The target is the bacterial molybdopterin synthase sulfur carrier subunit.

Target sequence: MKIKISVLGSTRTYTDEEEFFIELDHMSTVSDVVQKIVEIKPDLQKVMKYLSISVNNTLVARSHQVADNDEVALFSRPGGG

Starting nanobody, numbered sequentially along its chain: QVQLQESGGGLVQPGGSLRLSCSASGSILIIYFEGWYRQALGKQRELVANIDSNGGIVYIDSVKGRFTISRDNAKNMVYLQMNSLKPEDTAVYFCNALVAPADYGNIVQKYWGQGTQVTVSS

Co-folded model of the target and the binder:
Amino acid sequence: MKIKISVLGSTRTYTDEEEFFIELDHMSTVSDVVQKIVEIKPDLQKVMKYLSISVNNTLVARSHQVADNDEVALFSRPGGG
Amino acid sequence: QVQLQESGGGLVQPGGSLRLSCSASGSILIIYFEGWYRQALGKQRELVANIDSNGGIVYIDSVKGRFTISRDNAKNMVYLQMNSLKPEDTAVYFCNALVAPADYGNIVQKYWGQGTQVTVSS
């Protein structure tokens, strides 16, 4: 399946591409998405635990199952949390 | 409905200063980040500065040391203090935000203001 990745806000300083695509097997989760992203864009590993993640504009947990053509966005978690 | 409104643009001489403000109105649960973009005549819109709700800040290289972004959380206001202005800073400046509106549950959305003109006369 093909997933679009968008890196937003100040998180963009940890990647050379703010938008890109990844390929995953069916039955993948957001956790699998994160693993693939870090493999391609290693500097994102430095901040990944501090990010919020949305799938198609909905905030999700790392266990959320992704579907073909989903858009996954990464941006900083709210402060104080 | 969330709305962003810019103010503070105008005409200034080189070396001068302006302070842009952006107010956010409507039912807002969370603001994740806010930023300023600018678009000069005949050019693509470009990032100027961004501030995340956790305090992370980004500037493009051409404004570092001259511009300062800041946020007043209580007022839902973001500011861009622009010092040592140059003719190449002339553009329409747009406020931008990623927010979770109160009426949409877990949804996040981007919003843009209408823009405010900054002109630095040479």

All structures and outcomes here are computed predictions, untested by experiment.

The first candidate puts leucine in place of Asn106, in the binder's CDR3, and ranks far lower than the starting design, which remains the reference. Asn106 makes a backbone-to-backbone hydrogen bond with target Leu59, whereas the variant cannot be placed reliably on the target. Leucine has the same backbone groups, so that bond alone does not explain the drop.

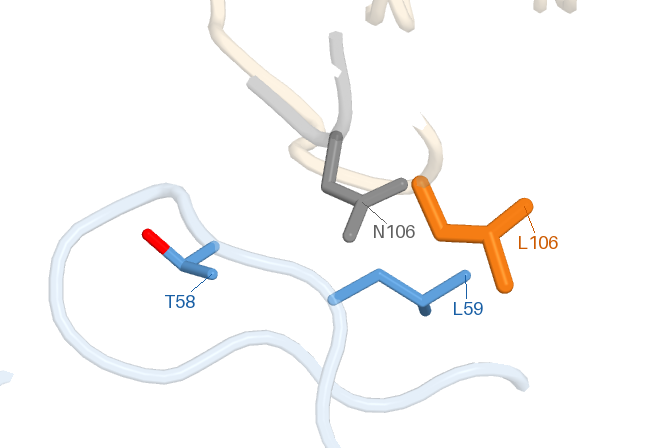
Leucine (orange) in place of Asn106 (gray), with target Thr58 and Leu59 in blue. In every panel, a dashed line is a polar contact in that particular model; a bond that most other predictions lack is treated as absent in the text.

Serine in place of Asp52 in CDR2, together with methionine in place of Leu98 in CDR3, ranks far lower. In the reference, Asp52 hydrogen bonds to target Ser10 and Ser76, and Leu98 rests against target Phe75. The candidate has no dependable binding geometry, and the two substitutions' effects cannot be separated here.

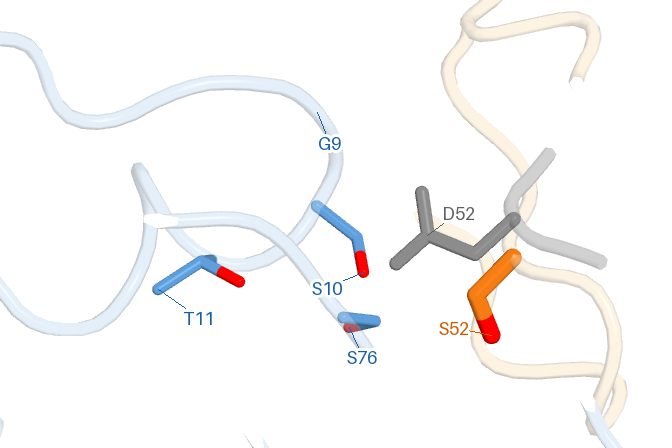
Serine in place of Asp52, overlaid on the reference pose, with target Gly9, Ser10, Thr11 and Ser76.

With isoleucine in place of Val99 in CDR3, the candidate ranks higher and becomes the reference. Neither residue keeps a steady contact with the target, so contacts do not explain the gain. The larger side chain may help support the loop.

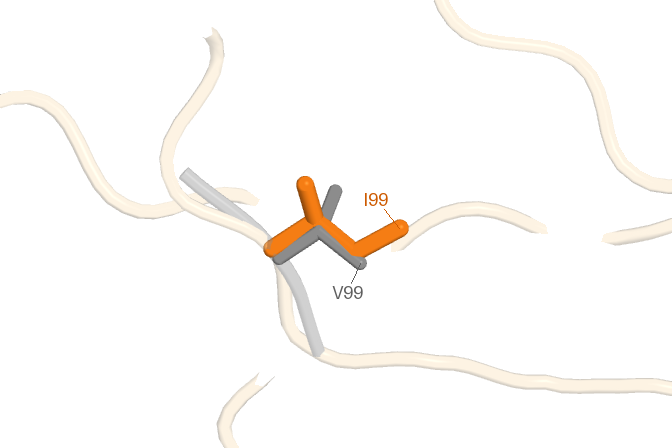
Isoleucine in place of Val99, with no target residue near enough to show.

Threonine in place of Ile30, in CDR1, ranks higher and is carried forward. Both side chains lie against target Pro78. A smaller, more polar residue may keep that contact while exposing less hydrophobic surface to water.

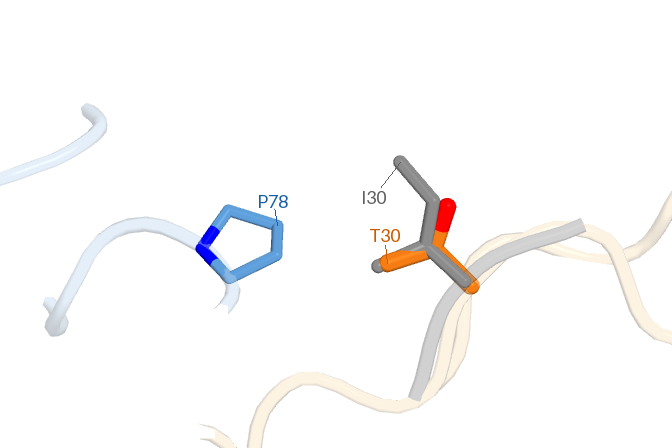
Threonine in place of Ile30, beside target Pro78.

On this updated reference, leucine in place of Asn106 ranks far lower. The backbone pairing with target Leu59 again gives way to an uncertain pose, so the binder's Thr30 and Ile99 do not compensate.

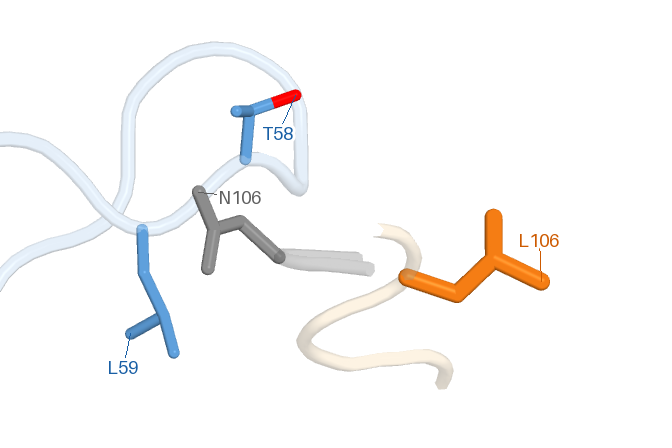
Leucine in place of Asn106, overlaid on the reference pose, with target Thr58 and Leu59.

The next candidate combines proline in place of Gly105 with asparagine in place of Gln109, both in CDR3. It ranks higher, and both are kept. Neither old residue has a steady target contact; now Pro105 grazes target Leu59 and Asn109 just reaches target Asn57. Proline may stiffen the loop beside its paired backbone, but either substitution could be responsible.

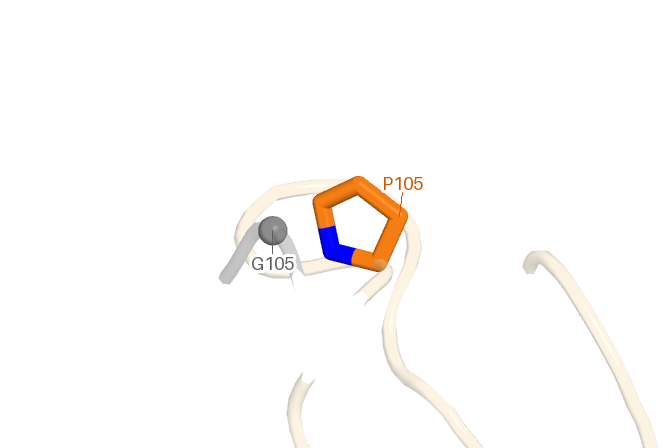
Proline in place of Gly105, with no target residue close enough to draw.

Leucine in place of Asn106, now next to the binder's Pro105, ranks far lower. This time the backbone bond to target Leu59 survives, but the hydrogen bonds that binder Asn50 and the Gly56 backbone make to target Ser10 in the reference are lost. A CDR3 substitution thus seems able to disturb how CDR2 sits.

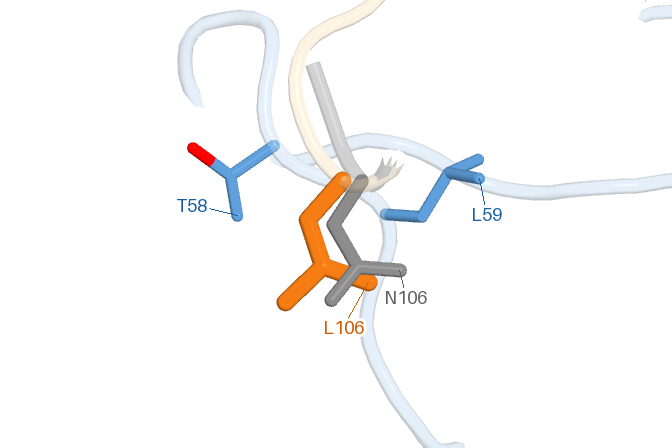
Leucine in place of Asn106, near target Thr58 and Leu59.

Threonine in place of Ser53 and isoleucine in place of Val58, both in CDR2, rank about level with the reference, which stays. Ser53's hydrogen bond to the backbone of target Gly79 becomes a faint touch on Pro78 and Gly79, while Ile58 meets target Ser10 and Thr13 as valine does. The added methyl groups may each matter little, or their effects may cancel.

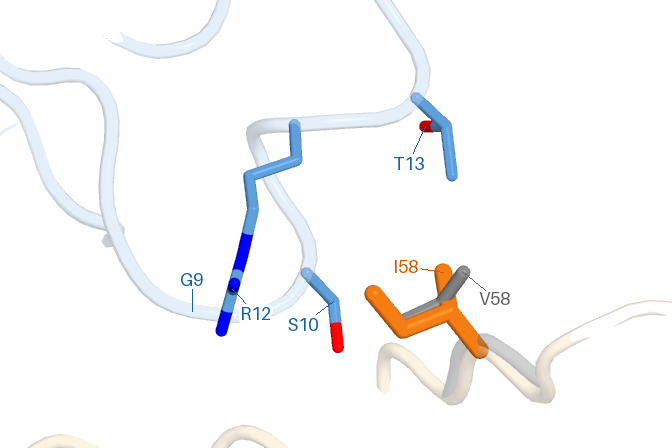
Isoleucine in place of Val58, with target Gly9, Ser10, Arg12 and Thr13.

A candidate with alanine in place of Gly56 in CDR2 and leucine in place of Pro101 in CDR3 ranks higher and takes over as the reference. Position 56 keeps its backbone hydrogen bond to target Ser10, and position 101 still has no lasting contact. Elsewhere, binder Phe33 gains contact with target Phe75, and binder Asn109 hydrogen bonds to target Asn57. The loops appear to settle more closely, though neither substitution can be credited alone.

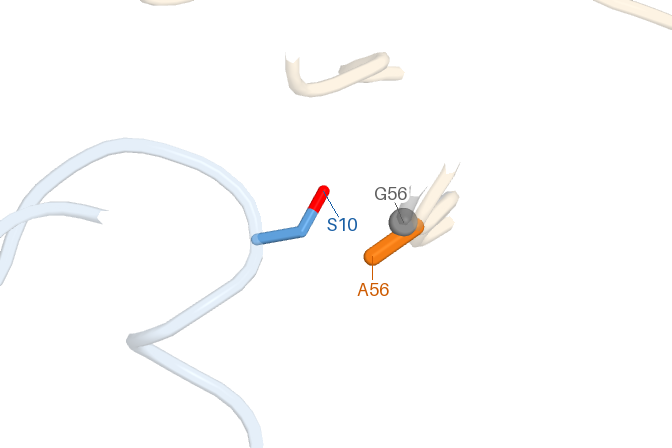
Alanine in place of Gly56, beside target Ser10.

Glutamine in place of Asn50 plus tyrosine in place of Asp52, both in CDR2, ranks far lower. In the reference, Asn50 sits against target Gly9 and hydrogen bonds to Ser10, while Asp52 bonds to the target's Ser10 backbone and Ser76. No convincing complex emerges for the candidate, suggesting that this compact polar network cannot fit the larger pair.

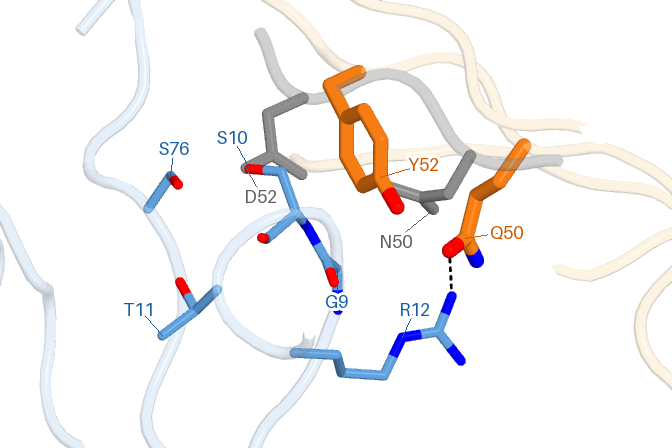
Glutamine in place of Asn50 and tyrosine in place of Asp52, with target Gly9 through Arg12 and Ser76.

With threonine in place of Val108 in CDR3, the design ranks far lower. Valine nestles against target Asn57, Leu59 and Phe75. Threonine keeps the backbone pairing with Asn57 and adds a hydrogen bond there, but loses the packing. The binder shifts, and its Asn50 and Ser53 lose their bonds to target Ser10 and Gly79. Threonine resembles valine in shape, so its hydroxyl probably suits this hydrophobic patch poorly.

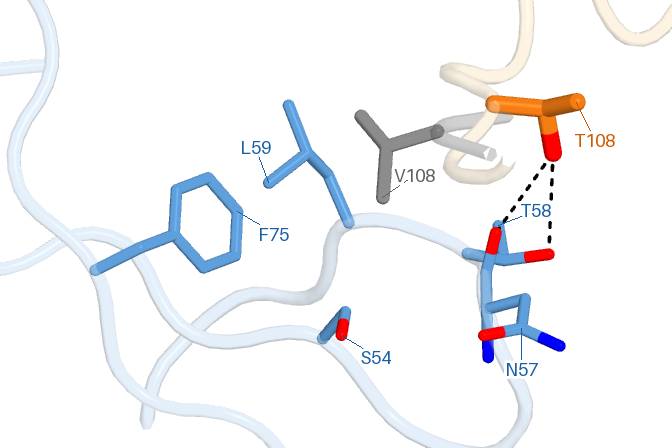
Threonine in place of Val108, with target Ser54, Asn57, Thr58, Leu59 and Phe75.

Tyrosine in place of Asn106 ranks far lower. The backbone bond to target Leu59 disappears, and the tyrosine lies against target Arg12 in a shifted pose. Binder Tyr37 loses its hydrogen bond to that arginine, Phe33 leaves target Phe75, and Asn50 loses its backbone bond to target Ser10. The new contact apparently comes at the expense of the original arrangement.

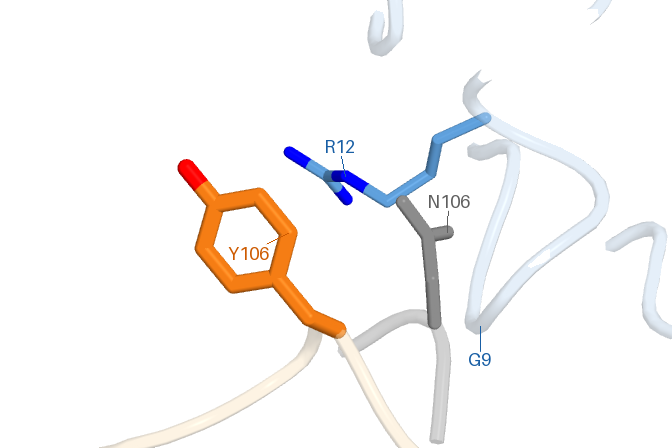
Tyrosine in place of Asn106, with the earlier binder overlaid on the new pose, near target Gly9 and Arg12.

Serine in place of Asp52, this time alone, ranks far lower. Where aspartate links target Ser10 and Ser76, the serine variant finds no reliable pose. This substitution is therefore damaging without any change at binder Leu98, plausibly because serine lacks the carboxylate's reach and paired acceptor oxygens.

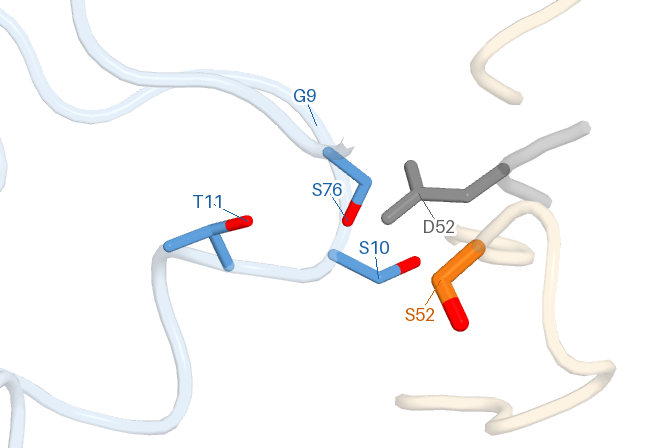
Serine in place of Asp52, superimposed on the reference pose, with target Gly9, Ser10, Thr11 and Ser76.

The candidate carrying leucine in place of Ser53 ranks lower. It trades the hydrogen bond to target Gly79 for packing along Ser76, Arg77 and Pro78, and binder Asp52 and Asn54 gain hydrogen bonds. However, Thr30 parts from target Pro78, Phe33 parts from target Phe75, and Asn50 loses its backbone bond to target Ser10. These losses seem to outweigh the local gains.

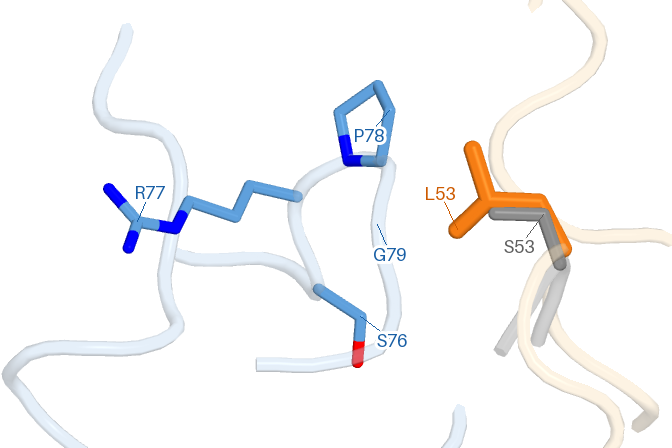
Leucine in place of Ser53, alongside target Ser76 through Gly79.

Isoleucine in place of Ala56 ranks lower. The backbone hydrogen bond to target Ser10 becomes a packing contact. Binder Asp52 and Asn54 again gain hydrogen bonds, but Asn50 loses its bonds to target Ser10 and Phe33 its contact with target Phe75. Glycine and alanine both allow the backbone bond, so branched bulk probably crowds this spot.

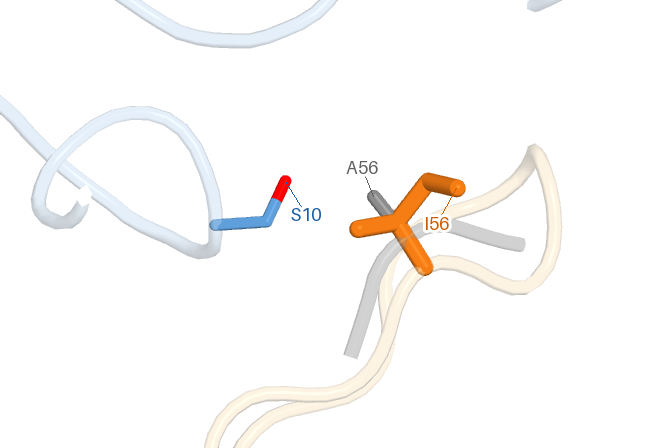
Isoleucine in place of Ala56, next to target Ser10.

Pairing glycine in place of Ala56 with leucine in place of Asn106 gives a candidate that ranks far lower. The reference residues make backbone bonds to target Ser10 and Leu59 respectively, while the candidate's placement is uncertain. Restoring glycine does not rescue the leucine, whose earlier results make it the likelier cause.

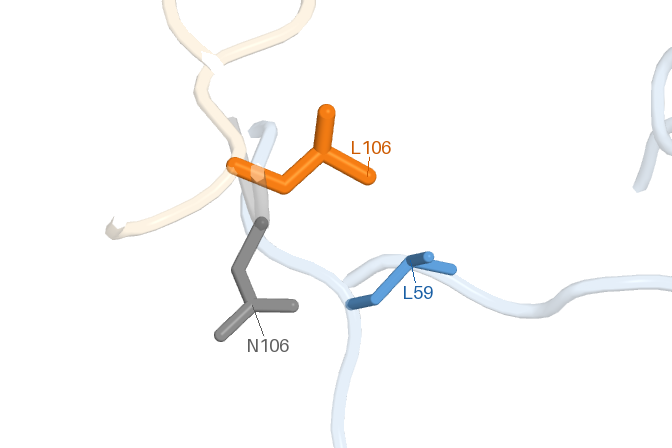
Leucine in place of Asn106, beside target Leu59.

With tyrosine in place of Asn50, the candidate ranks far lower. The ring contacts target Gly9 and Arg12 but gives up asparagine's hydrogen bonds to Ser10. Although binder Asp52 gains a bond to that serine, Ala56 loses its own, and Phe33 separates from target Phe75. A small polar side chain appears to fit better here.

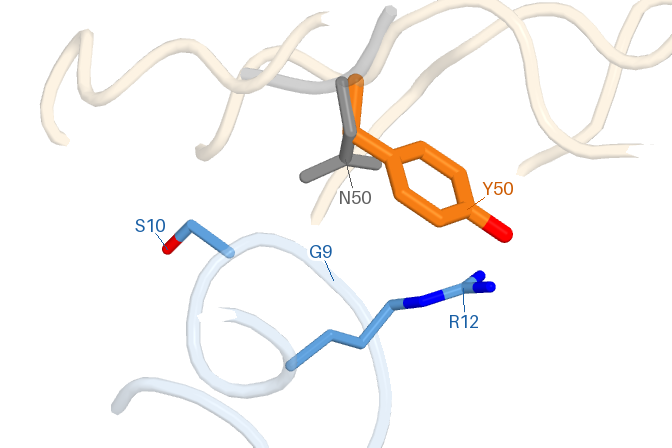
Tyrosine in place of Asn50, with target Gly9, Ser10 and Arg12.

Proline in place of Ala102 and arginine in place of Asn106, both in CDR3, together rank far lower. Position 102 has no steady target contact either way. Arginine keeps the backbone pairing with target Leu59 and adds a hydrogen bond to it, while binder Asn50 loses its backbone bond to target Ser10. These modest changes hardly explain so large a drop, and either substitution may contribute.

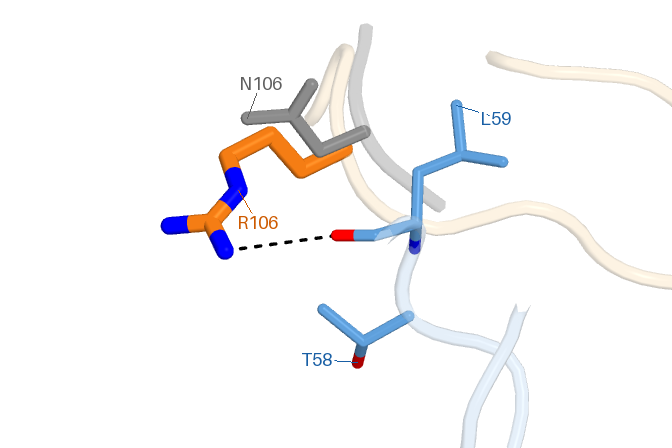
Arginine in place of Asn106, near target Thr58 and Leu59.

In CDR1, tyrosine in place of Thr30 with valine in place of Phe33 ranks lower. Tyr30 stays against target Pro78 and adds a bond to the Gly79 backbone. Phe33 spans target Leu8, Gly9 and Phe75, whereas valine reaches only Gly9. Binder Asp52 and Leu98 gain contacts, but Asn50 and Ser53 lose their bonds to target Ser10 and Gly79. Removing the phenyl ring is a plausible cause, though it is not tested alone.

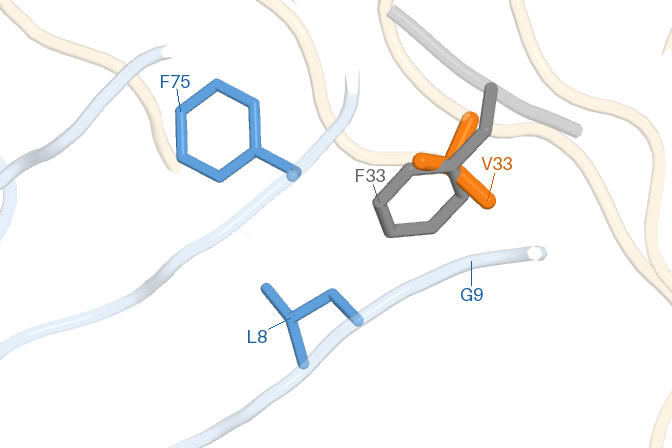
Valine in place of Phe33, with target Leu8, Gly9 and Phe75.

The best design overall carries Thr30, Ala56, Ile99, Leu101, Pro105 and Asn109. It ranks far higher than the starting nanobody, and its interface is predicted with confidence.

Final sequence: QVQLQESGGGLVQPGGSLRLSCSASGSILTIYFEGWYRQALGKQRELVANIDSNGAIVYIDSVKGRFTISRDNAKNMVYLQMNSLKPEDTAVYFCNALIALADYPNIVNKYWGQGTQVTVSS

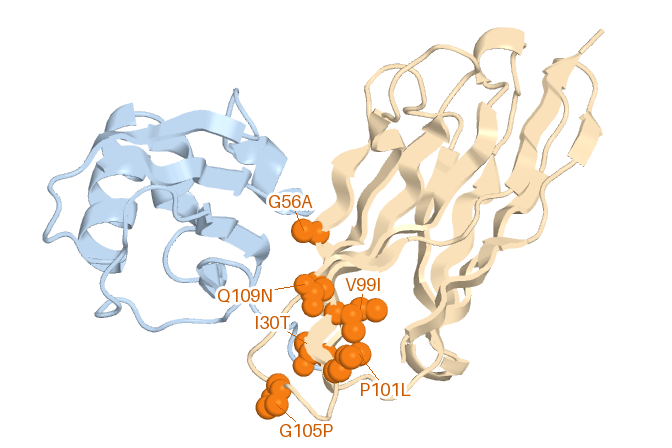
The final complex, with the target pale blue, the binder pale orange and the side chains that differ from the start as orange spheres.

Against this target, the predictions favor a compact polar CDR2 around target Ser10, Ser76 and Gly79: asparagine at binder position 50, aspartate at 52, and small residues at 53 and 56. They also favor a CDR3 whose backbone pairs with target Leu59 and Asn57 through Asn106 and Val108, supported by a hydrogen bond from Asn109. Position 108 appears to need a nonpolar side chain, and asparagine is preferred at 106, although its contacts do not reveal why.

Around these anchors, the favored binder covers target Leu8, Phe75 and Pro78 with aromatic Tyr32 and Phe33, helped by Thr30, Leu98 and Lys110, while framework Tyr37 and Leu47 hold target Arg12. Gains come from positions at the edge of the interface or outside it. The predictions argue against bulky residues at binder positions 50, 53 and 56, serine at 52, a hydroxyl at 108 and replacing Asn106, even when the substitution creates new contacts of its own.